Designing a Nanobody Against a DUF2087 Protein

The target is a DUF2087 domain-containing protein from Micrococcaceae. The site is mostly helical, with short strands and loops alongside, and mixes charged and nonpolar side chains.

Target sequence: MGSLWQAAFAALQHSEFREGYAQLVLGTDPKSVDPEVLRRLESTGLLSVKNGQLAVNPEFFAQSLQLDQQAKPQGPTRYLRLEKLGMMPTNLRDRREVLSLICRRLFEPGKHYPEREVNSLLRVVSDDVSGLRRALVDGGLLARIPDGSSYWLTDSELSATP

The binder is a 121-residue nanobody, starting from this sequence: QVQLQESGGGLVQPGGSLRLSCAASGRTLSTSSMSWFRQAPGKEREFVAVAFGRTGYTFYADSVQGRFTVSRDDAKNTVYLQMNSLKPEDTAVYYCAILVLYDYYGYEDYWGQGTQVTVSS

Predicted structure:
């Protein structure tokens, strides 16, 4: 579990620990750093041993970021930020799940929408309205008359899938 | 909660040796730093040695470098201080200190009651 990154941030918010860490980054002899600072920094995982000498741990930040990535939400909501769609998934299963979630949130089954109203609803979740509308149609989640005068949820979307 | 038991102090002649131990109980401490400090009469407490838990690095004050050896047995949660070539200047109360990191924002430094080392001719 990645509680060490929280402890490191807590230590580094204080100037004396941050300055001691910076001295070690710059190659200062550890003996010239206050032993109490060294004990605190070492306890957080920020230090390691390199060539027989106490030094900064070069992997600490990358490892902390990797642990944070592993704790990310699962499922289609991981593609939403404050209920807005970020980057469109390239994985087809993820793409379908995100698009299906959007459809279920914005459109009523059995209701038909003119394109203007579809655009207004999609603007709630995306700045790229035309791209999203096309993705929904191409993905078979939204059906339409070819001239774009009427859109509705397809039968596949009416069968609720998680 | 960490509970500390120190032992091994006493009276010794100059040039002699002593071995201090500090056993900790209550939780696994393999990542905690285990340290020795000392305080002579009328002086401030000073750092002596540390055995770091995460790195395994050992570190000594200049005044004891080459004469004292810190070691740890993580299976017993015990830190040792082997003191050789003792001098009258080494006379002090020796304290074990174990730094324990909390999950979120803090730490706690646990200290023993101290053990007296007297180096006297």
């Amino acid at each position: 579990m990645g509680s060490l990154w929280q402890a490191a941030f807590a230590a580094l918010q204080h100037s004396e620990f941050r300055e001691g860490y910076a001295q070690l980054v710059l190659g200062t002899d550890p003996k010239s750093v206050d032993p109490e600072v060294l004990r605190r920094l070492e306890s957080t995982g920020l230090l390691s041993v390199k060539n027989g000498q106490l030094a900064v741990n070069p992997e600490f930040f990358a490892q902390s970021l990797q642990l944070d990535q592993q704790a990310k939400p699962q499922g289609p909501t991981r593609y939403l930020r404050l209920e807005k769609l970020g980057m469109m998934p390239t994985n087809l299963r993820d793409r379908r799940e995100v698009l299906s979630l959007i459809c279920r949130r914005l459109f009523e089954p059995g209701k038909h929408y003119p394109e203007r109203e579809v655009n207004s609803l999609l603007r709630v979740v995306s700045d790229d309205v035309s791209g999203l509308r096309r993705a929904l149609v191409d993905g078979g989640l939204l059906a339409r008359i070819p001239d774009g005068s009427s859109y509705w949820l397809t039968d596949s979307e009416l069968s609720a899938t998680p | 909660q960490v509970q500390l038991q120190e032992s091994g102090g006493g009276l010794v002649q100059p040039g002699g040796s002593l071995r201090l131990s500090c056993a900790a109980s209550g939780r696994t401490l393999s990542t905690s730093s285990m340290s020795w400090f000392r305080q002579a009469p009328g002086k401030e407490r000073e750092f002596v040695a540390v055995a770091f838990g995460r790195t395994g690095y050992t570190f000594y004050a200049d005044s004891v470098q080459g004469r004292f050896t810190v070691s740890r047995d993580d299976a017993k949660n015990t830190v040792y201080l082997q003191m050789n070539s003792l001098k009258p200047e080494d006379t002090a109360v020796y304290y074990c200190a174990i730094l324990v990191l909390y999950d979120y924002y803090g730490y706690e430094d646990y200290w023993g009651q101290g053990t007296q080392v007297t180096v006297s001719s």

All structures and changes in binding here are computed predictions, not measurements. Numbering is sequential along each chain and follows no antibody scheme. Each mutant is compared with its parent, the best design up to that point.

We begin with F52Y in CDR2, whose predicted effect is strongly negative. The parent's phenylalanine sits among target L38, R39, E42 and L54, whereas the mutant cannot be placed reliably on the target. Tyrosine adds only a hydroxyl, so this spot may lack the room or the hydrogen-bond partner it needs.

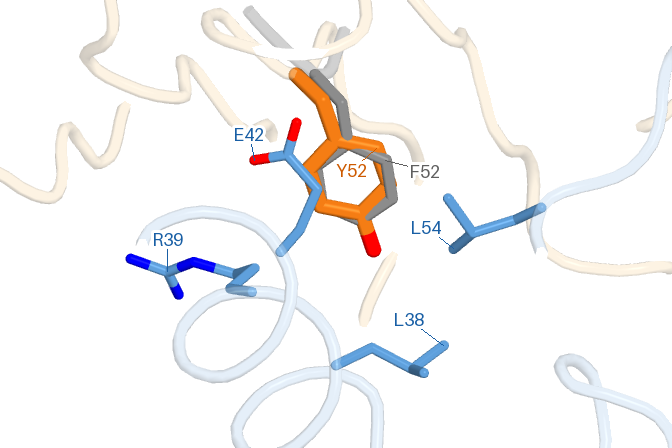
F52Y, with the old side chain in gray, the new one in orange, and target L38, R39, E42 and L54 in blue. Only one of the repeated predictions is pictured each time, with dashes for its possible hydrogen bonds; the text counts only contacts that most of the models share.

For D109W in CDR3, the predicted effect is also strongly negative. The aspartate forms a salt bridge with target R39, despite lying near the like charge of target E36. No dependable pose emerges with tryptophan, plausibly because a bulky, neutral ring cannot replace that charge pair.

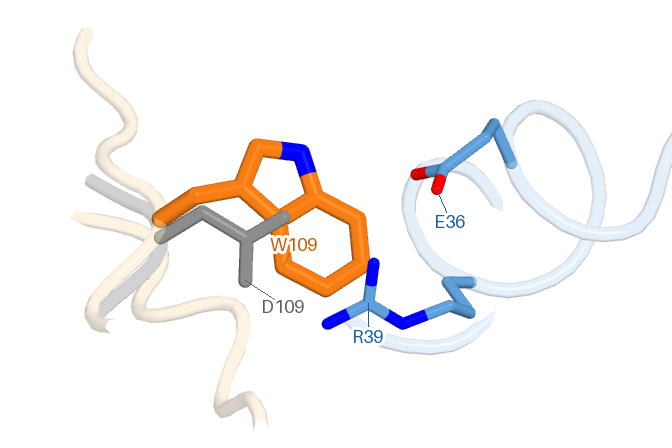
D109W laid onto the parent's pose, beside target E36 and R39.

The next mutant combines F59W in CDR2 with Y107G and E108Y in CDR3, and the predicted effect is positive. W59 keeps the contacts with target P30, K31 and L38, and its larger ring also reaches L54. Binder Y107 rests against target R40, whereas G107 hydrogen-bonds to it through the backbone. Binder Y108 grazes the same arginine, replacing a glutamate with no steady partner.

As the pose shifts, binder V50 meets target R39, binder Y57 bonds to the backbone of target G52, and binder Y105 leaves target A10. No single mutation can take the credit, and all three pass into the new parent.

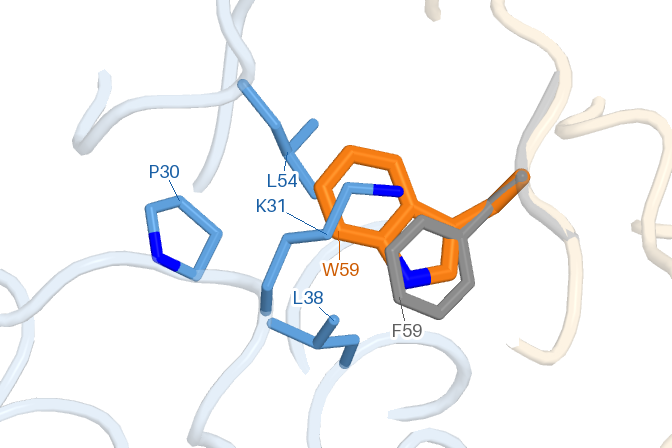
F59W with target P30, K31, L38 and L54, the old binder laid onto the new pose.

Together, G53W in CDR2 and Y102L and Y104W in CDR3 have a negative predicted effect. Positions 53 and 102 only brush the target, before and after. Binder Y104 hydrogen-bonds to target Q6 and lies against Q6 and R105, while tryptophan keeps only R105. The pose also moves, and binder R54 stops packing against target S43. Either loss could contribute.

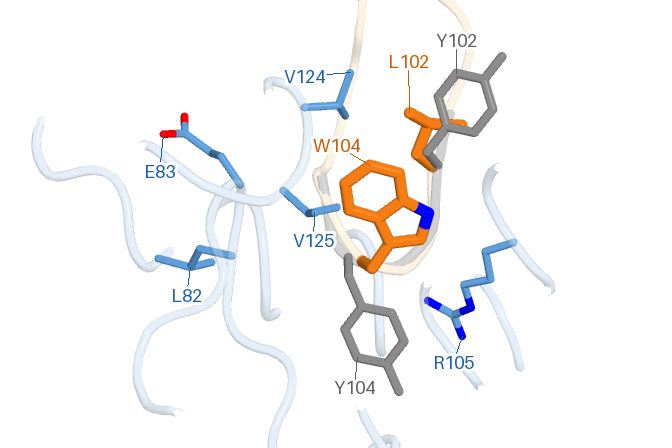
Y104W and Y102L with target E83, R105 and V125, the old binder laid onto the new pose.

With Y104F alone, the predicted effect is negative. The ring still meets target R105 but loses both its hydrogen bond and its packing with Q6. This suggests that, in this parent, the hydroxyl helps hold the ring in place.

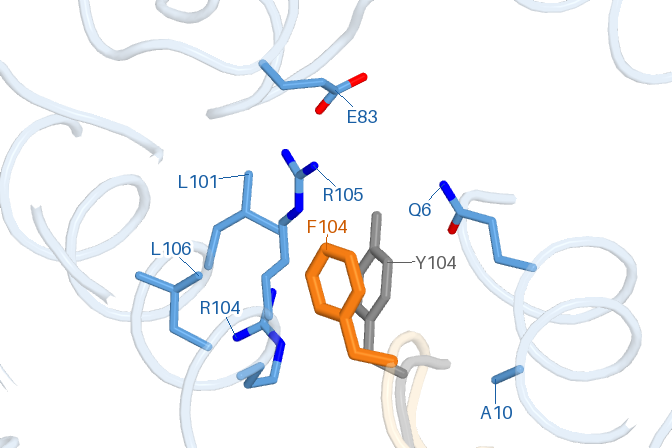
Y104F among target residues including Q6, A10 and R105.

Y110D in CDR3 has a strongly negative predicted effect. The tyrosine has no steady target partner, so contacts do not explain why the mutant lacks a reliable pose. The ring may support the shape of CDR3, or the added charge may be poorly tolerated.

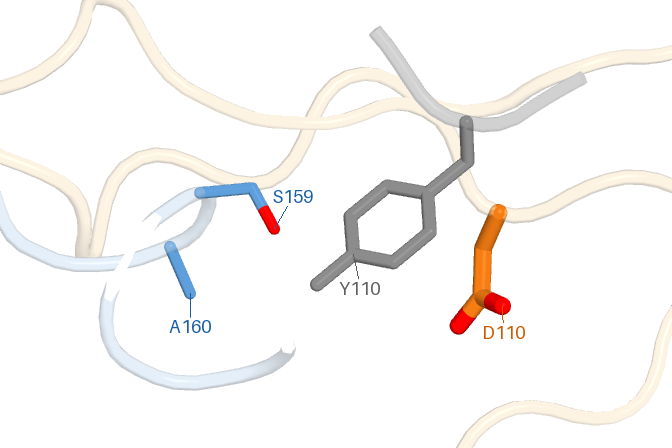
Y110D with target S159 and A160.

Pairing S32N in CDR1 with Y104F gives a negative predicted effect. Neither residue at position 32 engages the target steadily. In a shifted pose, F104 lies against target Q6, R105, L106 and V125, and binder Y105 also reaches target R105. The hydrogen bond to Q6 is missing, however, and the broader packing apparently does not compensate for the changes.

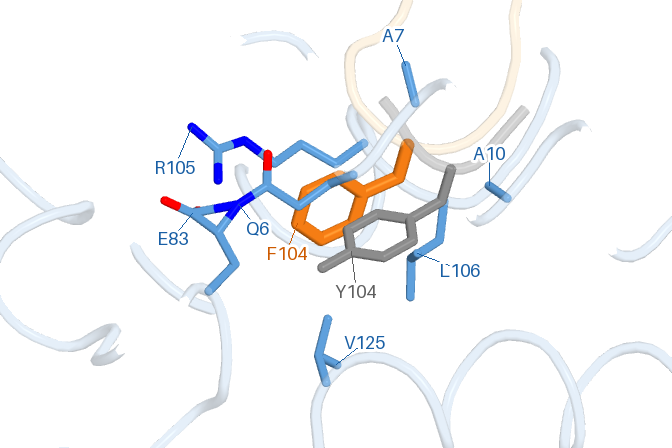
Y104F with nearby target residues including Q6, R105, L106 and V125.

The predicted effect of W59D is strongly negative. Aspartate forms a salt bridge with target K31 but gives up the ring's packing against P30, K31, L38 and L54. Binder F37 also parts from target R39, and binder Y57 from target G52. One charge pair seems a poor substitute for covering this largely nonpolar patch.

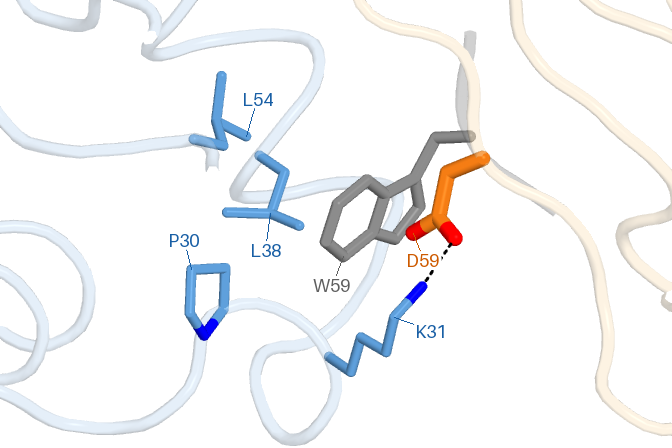
W59D with target P30, K31, L38 and L54.

When L29D in CDR1 accompanies Y104F, the predicted effect is positive. F104 gives up the hydrogen bond but stays against target Q6 and R105. The pose shifts, bringing binder Y105 onto target F107 and E108, and binder Y108 onto target P109. Because Y104F alone is unfavorable in the same parent, L29D appears to make the difference. Position 29 has no steady target contact in either form, so its influence is presumably indirect. Both mutations are carried forward.

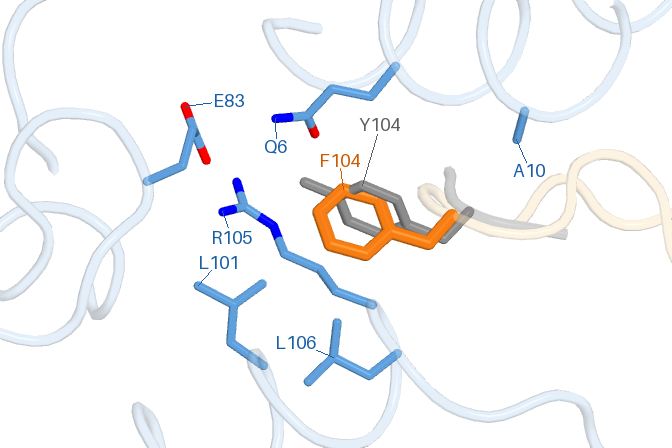
Y104F with target residues including Q6, A10, R105 and L106.

V50A and T55S in CDR2, combined with Y105I in CDR3, have a negative predicted effect. Valine leans on target R39, which alanine hardly reaches. Serine preserves threonine's hydrogen bonds to target E42 but not its packing with E42, S48 and V49. Tyrosine covers target F107, E108 and P109, whereas isoleucine only grazes A10. The pose moves, and binder S33 loses a hydrogen bond to target E42. Smaller side chains probably leave the interface underfilled, though their separate costs are unknown.

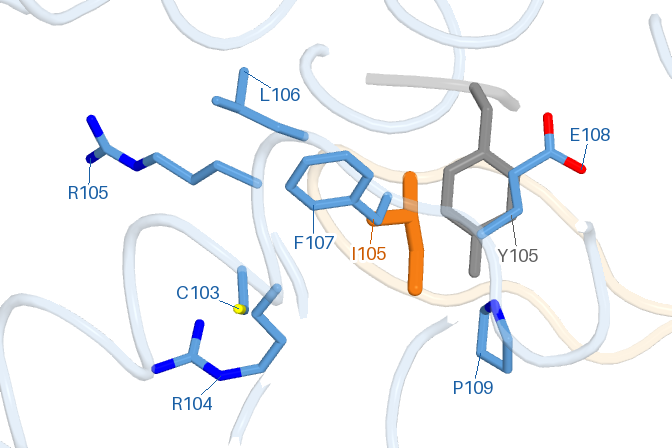
Y105I beside the target stretch from C103 to P109.

For Y57L in CDR2, the predicted effect is positive. Leucine gives up tyrosine's contact with target G52, including the hydrogen bond to its backbone, but keeps target V49 and Q53 and adds L54. Elsewhere, binder R27 meets target S159 and A160. Nonpolar fit may matter more here than the lost bond. This mutant becomes the parent.

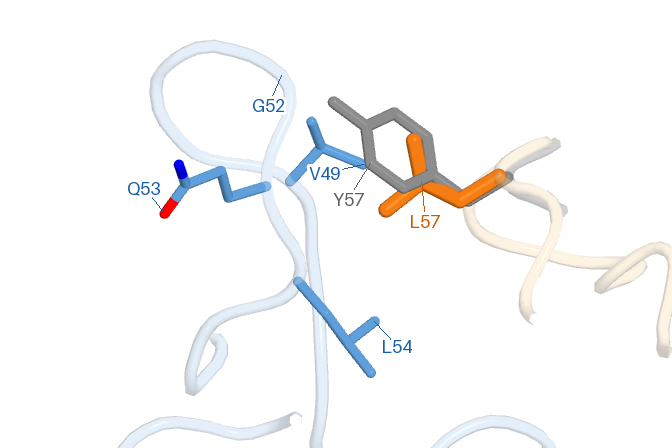
Y57L with target V49, G52, Q53 and L54.

A mutant carrying F52V, Y102F and D103H has a strongly negative predicted effect. In the parent, F52 fills its place among target L38, R39, E42 and L54, binder Y102 touches target P109 and L158, and binder D103 bonds backbone to backbone with target A7. The mutant has no trustworthy pose to compare. Losing the F52 ring is a plausible cause, but the other mutations may contribute.

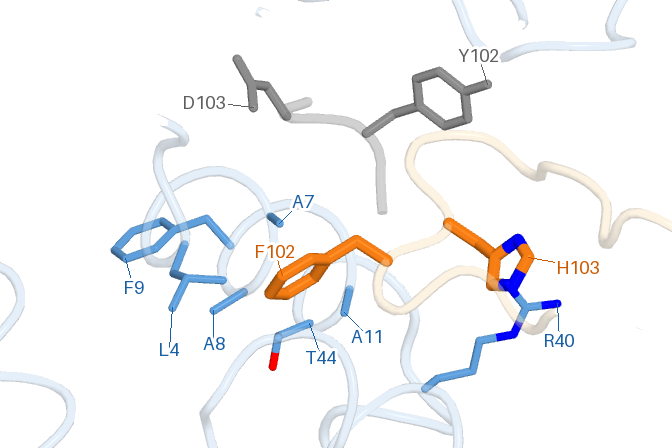
Y102F and D103H laid onto the parent's pose, with target residues including L4, A7, R40 and T44.

With W59F and G107Q, the predicted effect is negative. Phenylalanine touches the same target residues as tryptophan. Glutamine replaces glycine's backbone bond with packing against target R40 and hydrogen bonds to R40 and S43. Meanwhile, binder R27 leaves target S159 and A160, and binder F47 leaves target R39. These losses, or the smaller ring, may outweigh the new bonds.

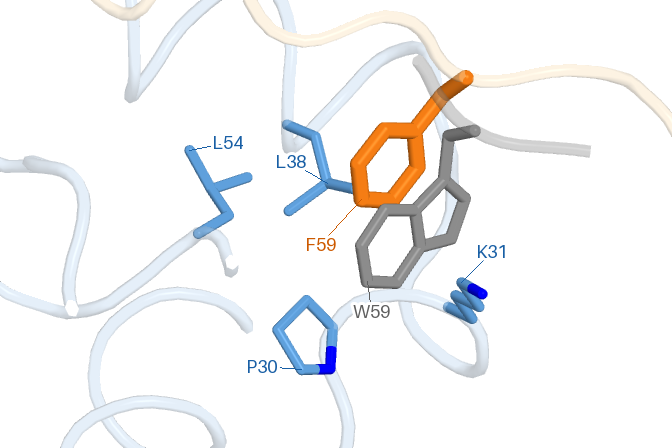
W59F with target P30, K31, L38 and L54.

T55F gives a strongly negative predicted effect. Threonine hydrogen-bonds to target E42 through both backbone and side chain. Phenylalanine retains contact with target S48 and V49 but loses E42 and L54. Binder Q1 gains target D155, while binder R27, F52 and L57 lose target A160, L38 and Q53, respectively. The large ring likely unsettles its CDR2 neighbors as well as removing the hydroxyl.

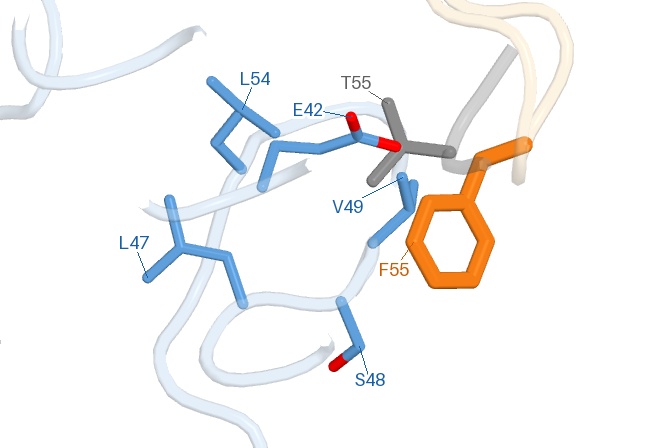
T55F with target E42, L47, S48, V49 and L54.

For the combination of F52H, Y108W and D109E, the predicted effect is strongly negative. The parent has F52 in its usual seat, Y108 against target P109, and D109 in salt bridges with target R39 and R40. The mutant's placement is too uncertain to read contacts from. A more polar ring at 52, a larger ring at 108 or a longer acid at 109 could each disturb the fit.

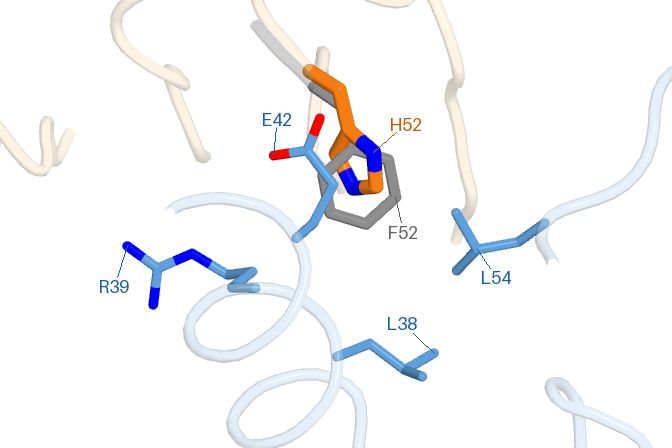
F52H laid onto the parent's pose, with target L38, R39, E42 and L54.

S33D in CDR1, W59F in CDR2 and L101I in CDR3 together have a strongly negative predicted effect. Serine hydrogen-bonds to target E42, whereas aspartate puts a like charge beside it. F59 keeps tryptophan's partners, but I101 retains only target S43, losing A7 and T44. In the shifted pose, binder R27 loses target S159 and A160, and binder F47 loses target R39. Repulsion from E42 is a likely contributor, though it is not tested alone.

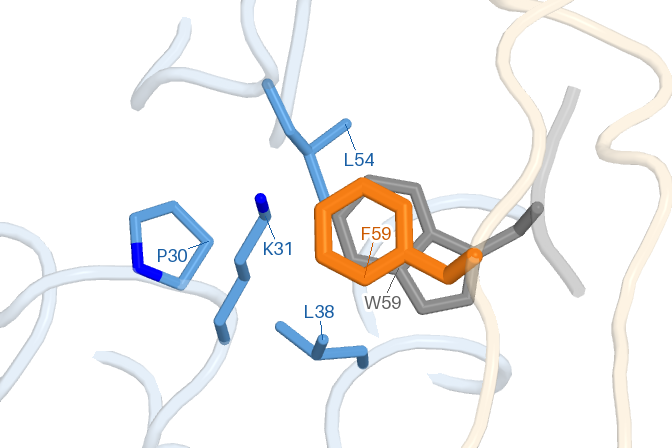
W59F beside target P30, K31, L38 and L54.

The best design overall is the Y57L mutant, which also carries L29D, F59W, Y104F, Y107G and E108Y. It is predicted to be far better than the start, with a confidently modelled interface.

Final sequence: QVQLQESGGGLVQPGGSLRLSCAASGRTDSTSSMSWFRQAPGKEREFVAVAFGRTGLTWYADSVQGRFTVSRDDAKNTVYLQMNSLKPEDTAVYYCAILVLYDFYGGYDYWGQGTQVTVSS

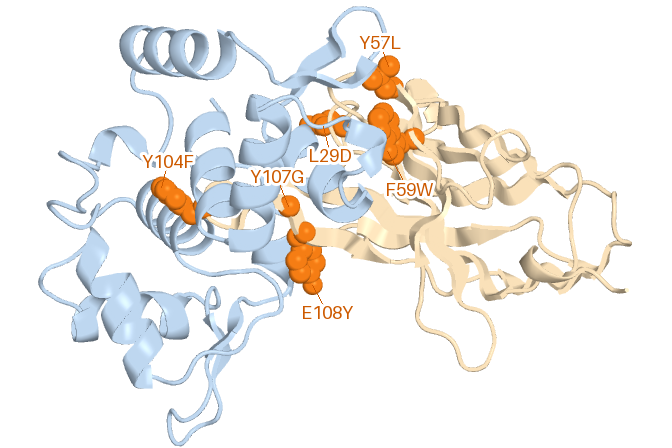
The final complex, with the target in pale blue, the binder in pale orange, and side chains that differ from the start as orange spheres.

The predictions favor a binder built around the target helix bearing L38, R39, R40 and E42. On the binder, this means phenylalanine at 52, tryptophan at 59 and leucine at 57 to cover the nonpolar surface around target L38, V49 and L54. Small hydroxyl residues, binder S33 and T55, suit target E42. Binder D109 pairs with target R39 and R40, and binder G107 offers R40 its backbone.

In CDR3, the predictions also favor keeping tyrosine at 105 and 110, while phenylalanine at 104 comes out ahead only alongside D29. They argue against replacing F52, putting bulky rings at 55 or 109, placing an acid beside target E42, and trading the broad packing at 59 for a salt bridge.